Researcher: The target is a PDZ domain-containing protein from Methylacidiphilum kamchatkense, possibly just one domain of it: MTVTGDLQNVFGGLHVVDLDPTLRSRLSLSPKATGIYLVDVEGGYPAFDLLYPGDVIEEIRRPGSAPIKIHSVAEFLQLINQIPATESVAVFLQRGNNQMFVLLKP

The starting binder is a nanobody, numbered sequentially along its chain: QVQLVESGGGLVQPGGRLRLSCAASGFALEFDFMQWYRQSPGTERELVAAILSDDSYTDYGDSVKGRFTISRDNAKTTVYLEMNSLKPEDTATYYCSAQGRKHFYWGRGTQVTVSS

This is the structural model for those sequences.
Amino acid sequence: MTVTGDLQNVFGGLHVVDLDPTLRSRLSLSPKATGIYLVDVEGGYPAFDLLYPGDVIEEIRRPGSAPIKIHSVAEFLQLINQIPATESVAVFLQRGNNQMFVLLKP
Amino acid sequence: QVQLVESGGGLVQPGGRLRLSCAASGFALEFDFMQWYRQSPGTERELVAAILSDDSYTDYGDSVKGRFTISRDNAKTTVYLEMNSLKPEDTATYYCSAQGRKHFYWGRGTQVTVSS
Repeated sequence: MTVTGDLQNVFGGLHVVDLDPTLRSRLSLSPKATGIYLVDVEGGYPAFDLLYPGDVIEEIRRPGSAPIKIHSVAEFLQLINQIPATESVAVFLQRGNNQMFVLLKP
Repeated sequence: QVQLVESGGGLVQPGGRLRLSCAASGFALEFDFMQWYRQSPGTERELVAAILSDDSYTDYGDSVKGRFTISRDNAKTTVYLEMNSLKPEDTATYYCSAQGRKHFYWGRGTQVTVSS
């Protein structure tokens, strides 16, 4: 499990893990589902009350940019470490049986 | 106190066009991120389109990309969904959603039926 606790941008306070076959099965996801699984969101961070434990983050989209598909926690960390503290970012995610966009704001 | 009211749904033939509207009232200036979703009978609700208040970000579900366009009016109180080249599989109840700082808000939906 990877934590983003001290990031100064909208992605601070996340506890995430890679998807694997066992997790896809337990969540009733497609065997080919991509993304990262959100284990927890710490209170006091921008994502609290917008992202929830159980979400699968599939894409992020920065202002003026094309969507970036997320295949692993390692890839996710590389991307979010470059995001300025003042930047809003949209997240495309699976929540239960629904896909949705969520805007994270500083 | 916040209300989202969809309109513009109806019956249309394949290949036709419709324009949906979603009027926001209450504290509309708090709505930075507005979206359209749809739900067909027997299916789950799916994303159709999303737009930020300043139009710097728009996105679409894969099944409607290139055919549907989301936009907002100058007052930022109404969001539109322009639907072109409609297909029978676009038949659904279409819902407007708004994201405030703390809450998501949903309209009651408007029916779109595409049939010969």

Modeller: Every structure and every effect on binding described here comes from computation, not from experiment.

Researcher: What does Gln35→Phe do in the nanobody's CDR1?

Modeller: It is expected to hurt. A polar amide becomes a bulky ring, but neither version has a reliable position on the target, so contacts cannot explain the drop. The starting design remains the template, the best so far.

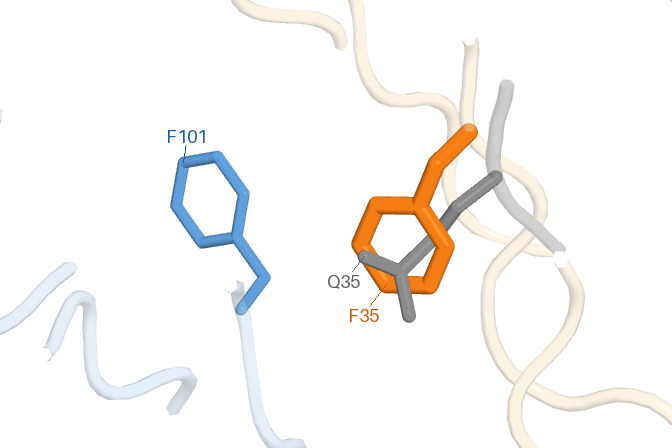
Gln35→Phe beside target Phe101, with the old side chain gray, the new one orange and target residues blue. The close-ups each come from a single predicted structure, whose polar contacts are dashed; a bond that most other predictions lack is treated as absent in the text.

Researcher: And Thr58→Ser and Asp59→Tyr in CDR2, with Gln99→Lys in CDR3?

Modeller: That variant ranks worse and is dropped. It removes a negative charge and adds a positive one, but its placement is uncertain and no single substitution can be blamed.

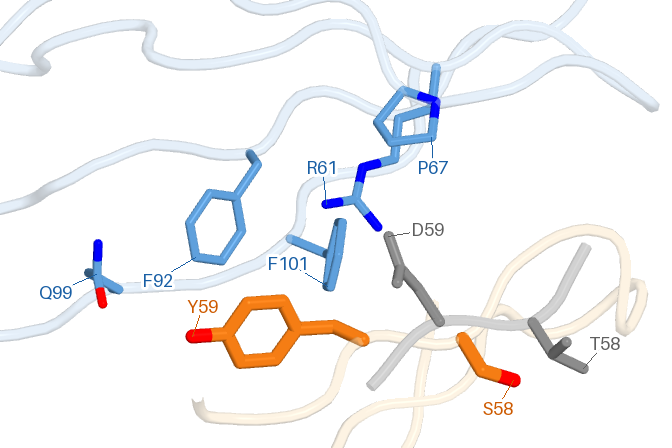
Asp59→Tyr and Thr58→Ser, with target Arg61, Pro67, Phe92, Gln99 and Phe101.

Researcher: What about Phe31→Ile in CDR1?

Modeller: Predicted binding is unchanged. Trading a ring for a branched hydrophobic side chain leaves the complex just as poorly defined, and Phe31 stays.

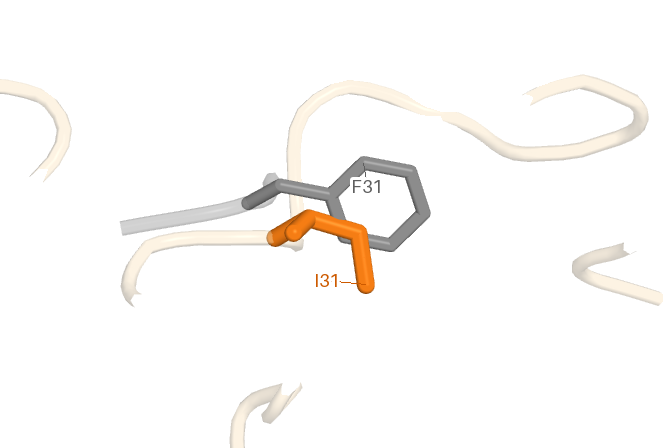
Phe31→Ile, with no target residue near enough to draw.

Researcher: How do Asp32→Phe, Asp59→Ile and Phe104→Leu fare, one in each CDR?

Modeller: Together they underperform in silico and are set aside. Two carboxylates give way to hydrophobic groups and a ring is lost, with no dependable contacts to show which matters.

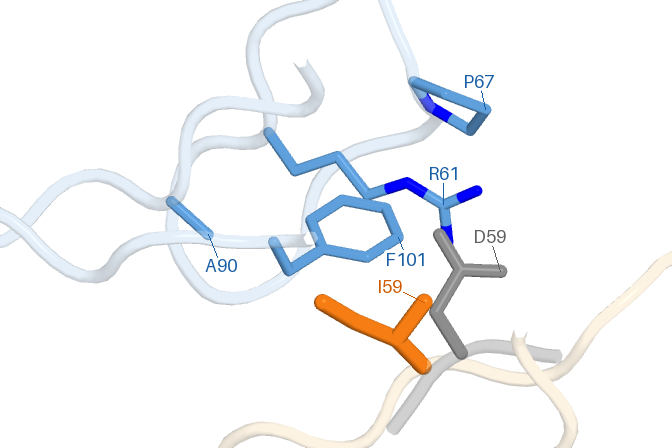
Asp59→Ile, with target Arg61, Pro67, Ala90 and Phe101.

Researcher: What if CDR2 takes Leu52→Phe, Tyr57→Phe and Thr58→Arg?

Modeller: The combination is predicted to diminish binding, so the template stands. The loop gains bulk and a positive charge, but how it meets the target is still unresolved.

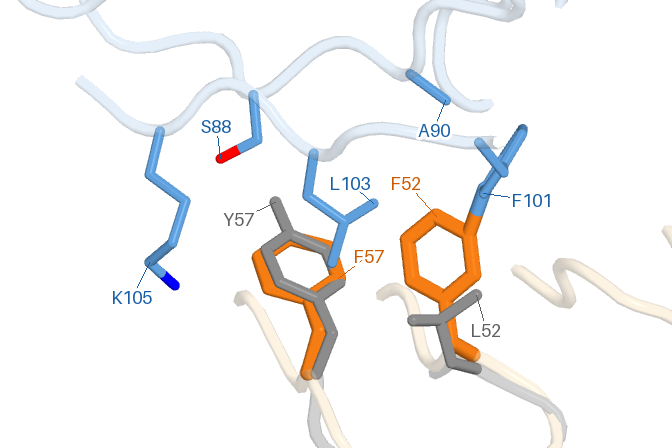
Tyr57→Phe and Leu52→Phe near target Ser88, Ala90, Phe101, Leu103 and Lys105, with the old binder overlaid on the new pose.

Researcher: And Gln99→Trp alone?

Modeller: It ranks worse and is not kept. Both variants that replace the binder's Gln99 lose ground, which may suggest a preference for the neutral amide, though only this one isolates the position.

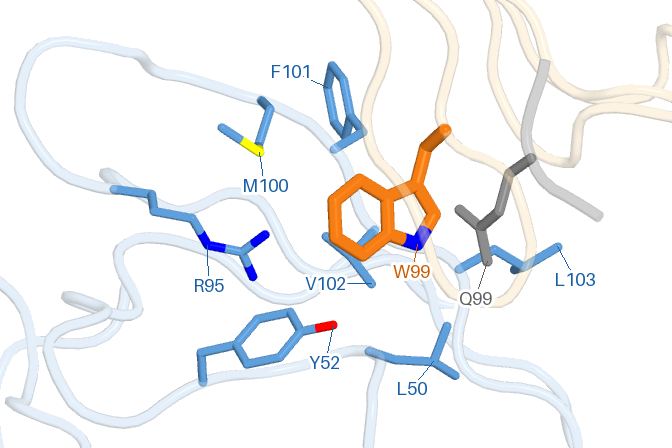
Gln99→Trp among target Leu50, Tyr52, Arg95 and Met100 through Leu103.

Researcher: What does Tyr57→Leu do?

Modeller: It ranks about level with the template, which stays as it is. Removing the ring and its hydroxyl does not settle the nanobody onto the target.

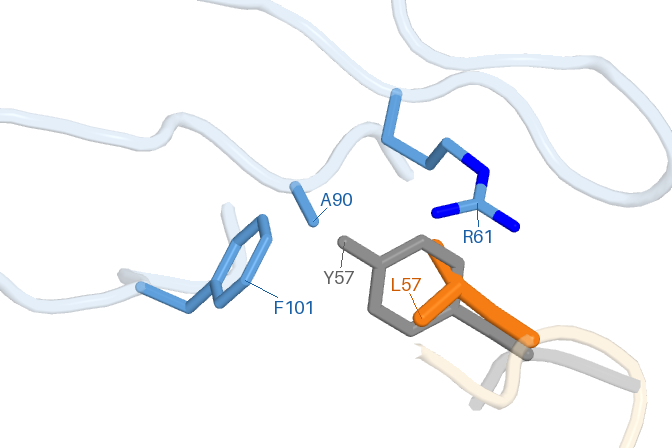
Tyr57→Leu, with target Arg61, Ala90 and Phe101.

Researcher: How about Phe104→Met in CDR3?

Modeller: Predicted binding holds steady. The side chain becomes more flexible while staying hydrophobic, the docking remains doubtful, and Phe104 is retained.

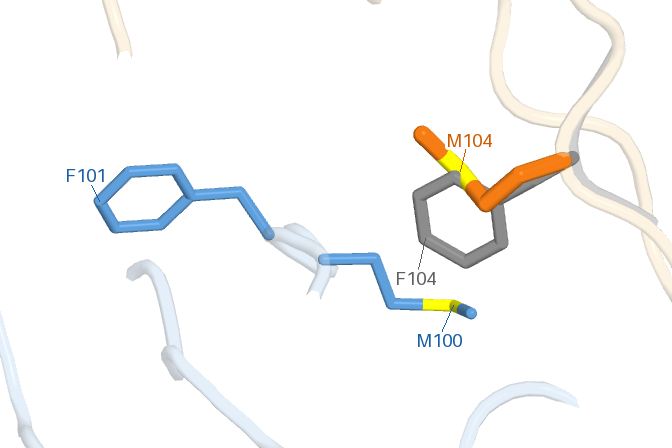
Phe104→Met near target Met100 and Phe101, with the old binder overlaid on the new pose.

Researcher: And Thr58→Ser by itself?

Modeller: It is expected to make little difference and is not adopted. It removes only a methyl group, and again no trustworthy pose emerges. The earlier loss in its company therefore probably involves Asp59→Tyr, Gln99→Lys or both.

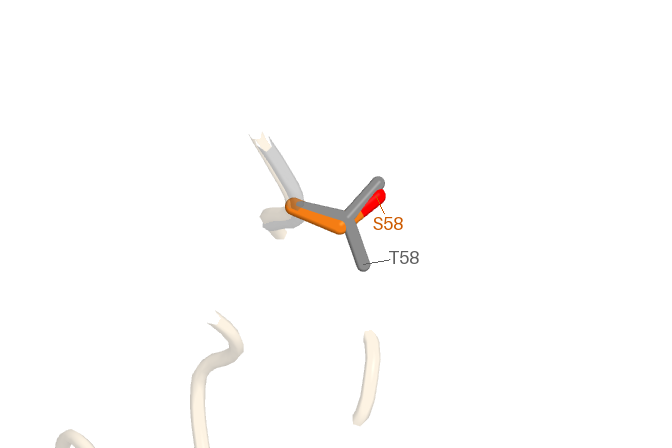
Thr58→Ser, with the old binder overlaid on the new pose and no target residue in range.

Researcher: What happens with Phe33→Leu in CDR1, plus Asp55→Ile and Tyr57→Leu in CDR2?

Modeller: Predicted binding is greatly improved, and this variant becomes the template. The nanobody now adopts a well-defined pose. Its Leu33 lies against Phe101 and Val102 on a target strand. Its Ile55 nestles against the target's Arg61, Pro63 and Ser88, while its Leu57 also leans on that arginine.

Aliphatic side chains plausibly suit these surfaces, since even arginine offers a hydrocarbon stem. Tyr57→Leu does little alone, so the gain appears to need at least one of the other two substitutions, but their shares cannot be separated.

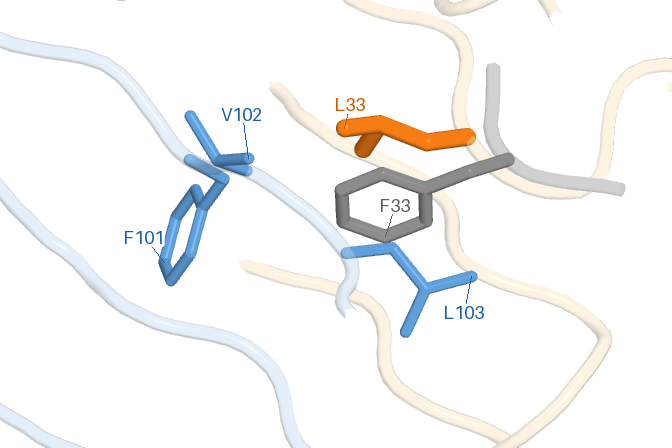
Phe33→Leu, with target Phe101, Val102 and Leu103.

Researcher: On that template, what does Ala28→Lys do in CDR1?

Modeller: Predicted binding is essentially unchanged. Neither side chain makes lasting contact with the target, so the added charge presumably has nothing to pair with. Ala28 stays.

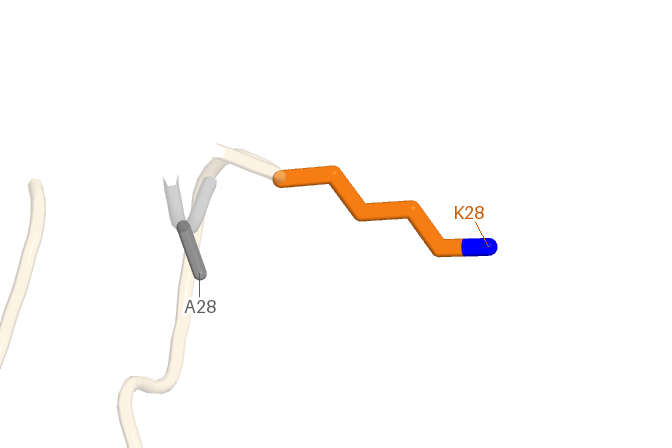
Ala28→Lys, with no target residue close enough to show.

Researcher: And Ile55→Leu?

Modeller: It ranks about the same, so Ile55 is kept. Leucine still meets the target's Pro63 and Ser88, but touches Ala90 in place of Arg61. The binder's Asp54 trades its hydrogen bond to target Ser88 for a salt bridge with target Lys105, and the binder's Gln99 loses contact with target Leu50. Either branched shape seems able to cover this patch.

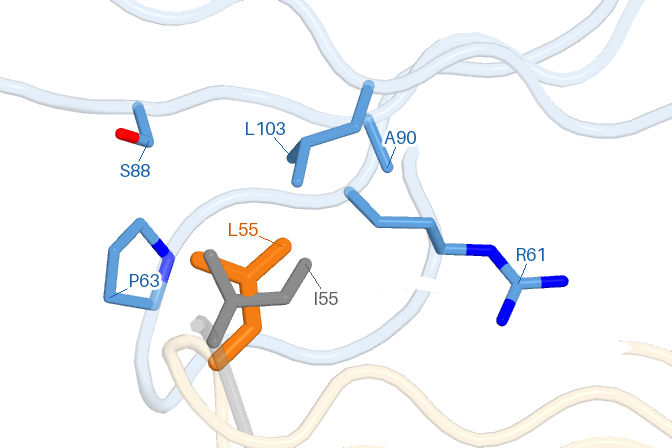
Ile55→Leu, with target Arg61, Pro63, Ser88, Ala90 and Leu103.

Researcher: What about Asp32→Glu in CDR1?

Modeller: It is expected to hurt badly and is rejected. The binder's Asp32 rests against target Leu103 and forms a salt bridge with target Lys105. With glutamate, the whole pose becomes unreliable. The charge is the same, so the likely problem is the extra methylene, which may put the carboxylate out of position.

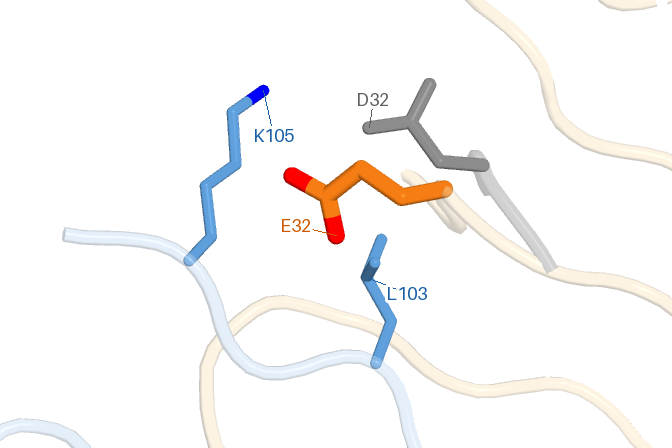
Asp32→Glu, with target Leu103 and Lys105.

Researcher: How does Ala50→Leu in CDR2 fare?

Modeller: It ranks far worse, and alanine stays. The methyl group of the binder's Ala50 sits against target Phe101, whereas the leucine variant has no dependable placement. There is probably too little room beside that ring for the larger side chain.

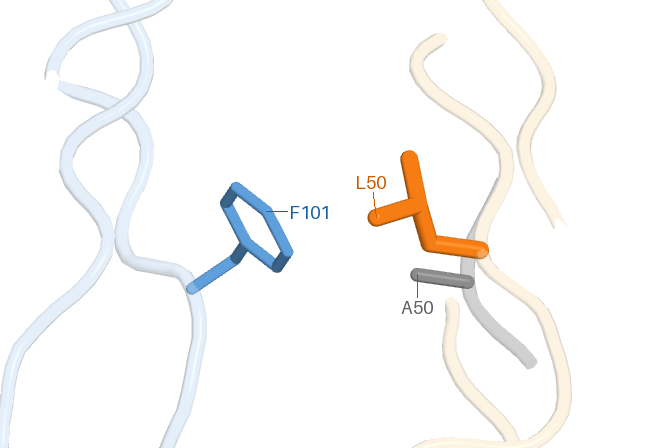
Ala50→Leu beside target Phe101.

Researcher: And Gln35→Leu?

Modeller: Predicted binding is sharply reduced, so this is discarded too. In the template, the binder's Gln35 hydrogen-bonds to the backbone of target Phe101. Leucine cannot do that, and the defined pose is lost. Phenylalanine also ranks worse here, in the starting design, so the position appears to need its polar amide.

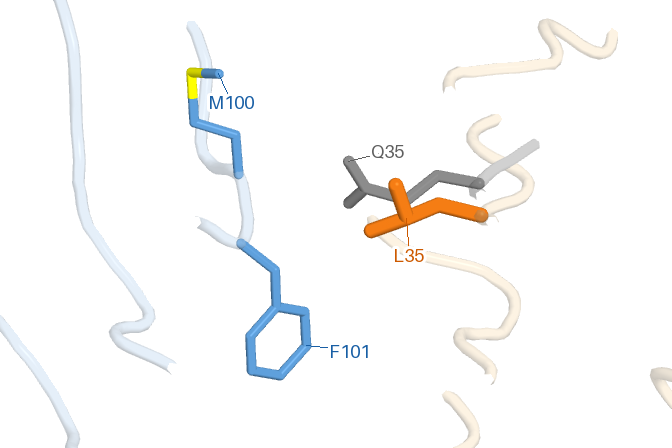
Gln35→Leu, with target Met100 and Phe101.

Researcher: What does Leu57→Phe do?

Modeller: It performs on a par with the template in silico and is not carried forward. The ring keeps the contact with target Arg61 and reaches target Phe101, while the binder's Leu52 loses touch with target Leu103. Those changes may offset each other, and the position seems to accept either side chain.

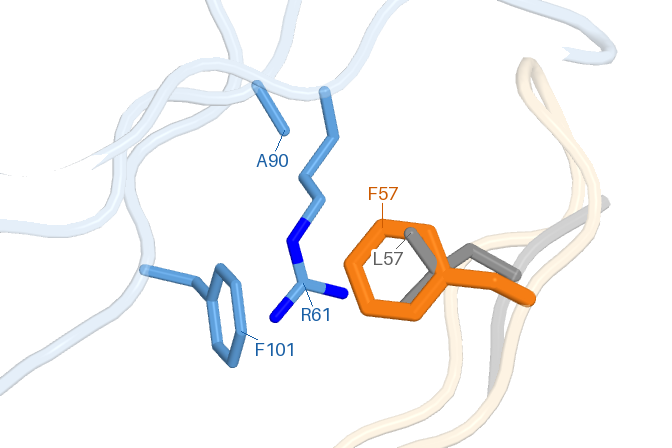
Leu57→Phe, with target Arg61, Ala90 and Phe101.

Researcher: And Ile55→Ser?

Modeller: That is predicted to diminish binding, so isoleucine remains. Serine holds none of its contacts with the target's Arg61, Pro63 and Ser88. The binder's Asp32 gains some packing against target Lys105, but its Asp54 and Gln99 let go of target Ser88 and Leu50, respectively. Those two losses also occur with leucine at no apparent cost, which points to the missing hydrophobic bulk at binder position 55.

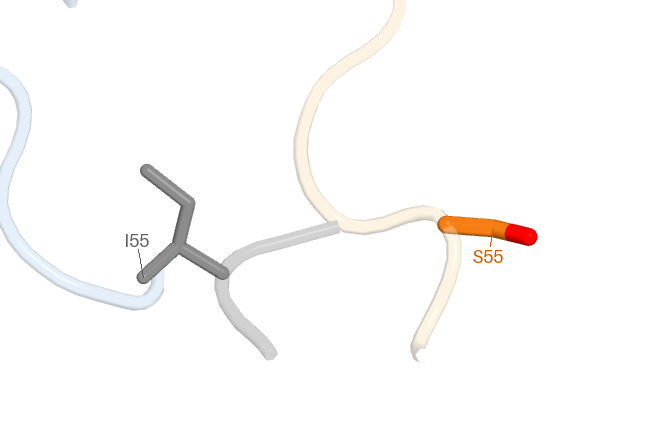
Ile55→Ser, with the old binder overlaid on the new pose and no target residue within drawing range.

Researcher: What about Arg101→Gly in the nanobody's CDR3?

Modeller: It outperforms the template in silico and replaces it. Arginine and glycine each only graze target Leu50, so the effect looks indirect. The binder's neighbouring Lys102 now hydrogen-bonds to the backbone of target Pro46 and lies against target Leu50. Glycine's flexibility may let the loop settle there.

Elsewhere, the binder's Asp54 switches from target Ser88 to a salt bridge with target Lys105, while its Leu52 and Gln99 lose contact with target Leu103 and Leu50, respectively.

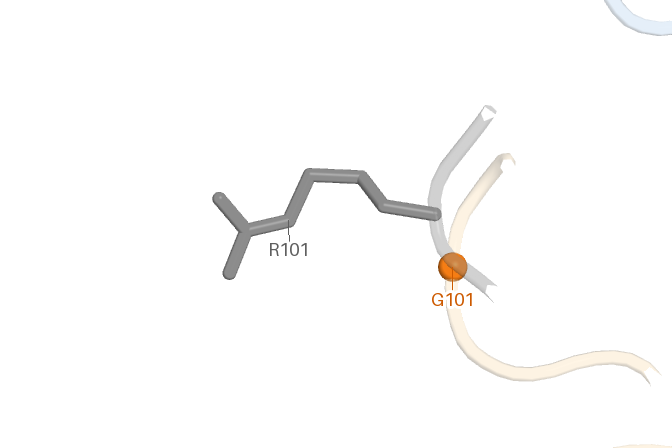
Arg101→Gly, with no target residue near enough to appear.

Researcher: And Met34→Val in CDR1?

Modeller: It is expected to help, and it joins the template. Neither residue keeps a steady contact with the target, so the contacts do not explain the gain. Valine favors strand geometry and might support the binder's adjacent Leu33 and Gln35, but that is conjecture.

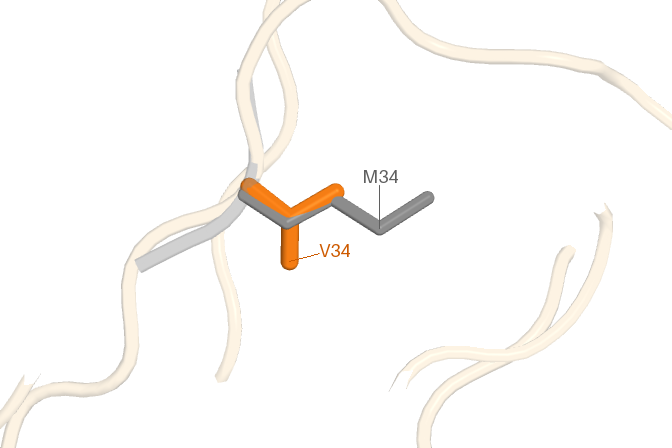
Met34→Val, with no target residue close enough to draw.

Researcher: Which design is best overall?

Modeller: The one carrying Phe33→Leu, Met34→Val, Asp55→Ile, Tyr57→Leu and Arg101→Gly. It ranks far better than the start and has a confidently predicted interface. Its sequence is: QVQLVESGGGLVQPGGRLRLSCAASGFALEFDLVQWYRQSPGTERELVAAILSDISLTDYGDSVKGRFTISRDNAKTTVYLEMNSLKPEDTATYYCSAQGGKHFYWGRGTQVTVSS

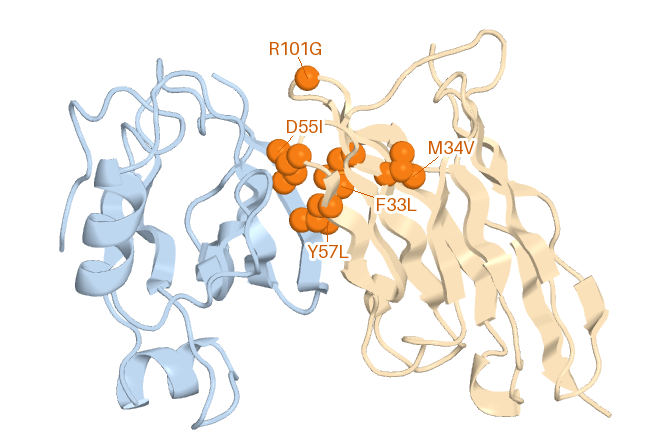
The final complex, with the target pale blue, the binder pale orange and side chains that differ from the start as orange spheres.

Researcher: What does this target want from a binder?

Modeller: The predictions favor close, mostly hydrophobic coverage of the target strand from Phe101 to Leu103. In the final model, the binder's Leu33, Ala50, Leu57 and framework Leu47 gather around target Phe101. Its Leu33 and Phe104 meet target Val102, and its Leu52 again meets target Leu103. The binder's Gln35 and Gln99 hydrogen-bond to that strand's backbone.

Around this core, they favor a branched hydrophobic residue at binder position 55, against target Pro63 and Ser88, and leucine or phenylalanine at 57, against target Arg61. The binder's Asp32 and Asp59 pair with target Lys105 and Arg61, respectively. Glycine at binder position 101 and valine at 34 appear to help indirectly, with the binder's Lys102 reaching the backbone of target Pro46 and Phe48.

On the binder, the predictions argue against lengthening Asp32, enlarging Ala50, swapping either glutamine for a hydrophobic residue, or making position 55 small and polar.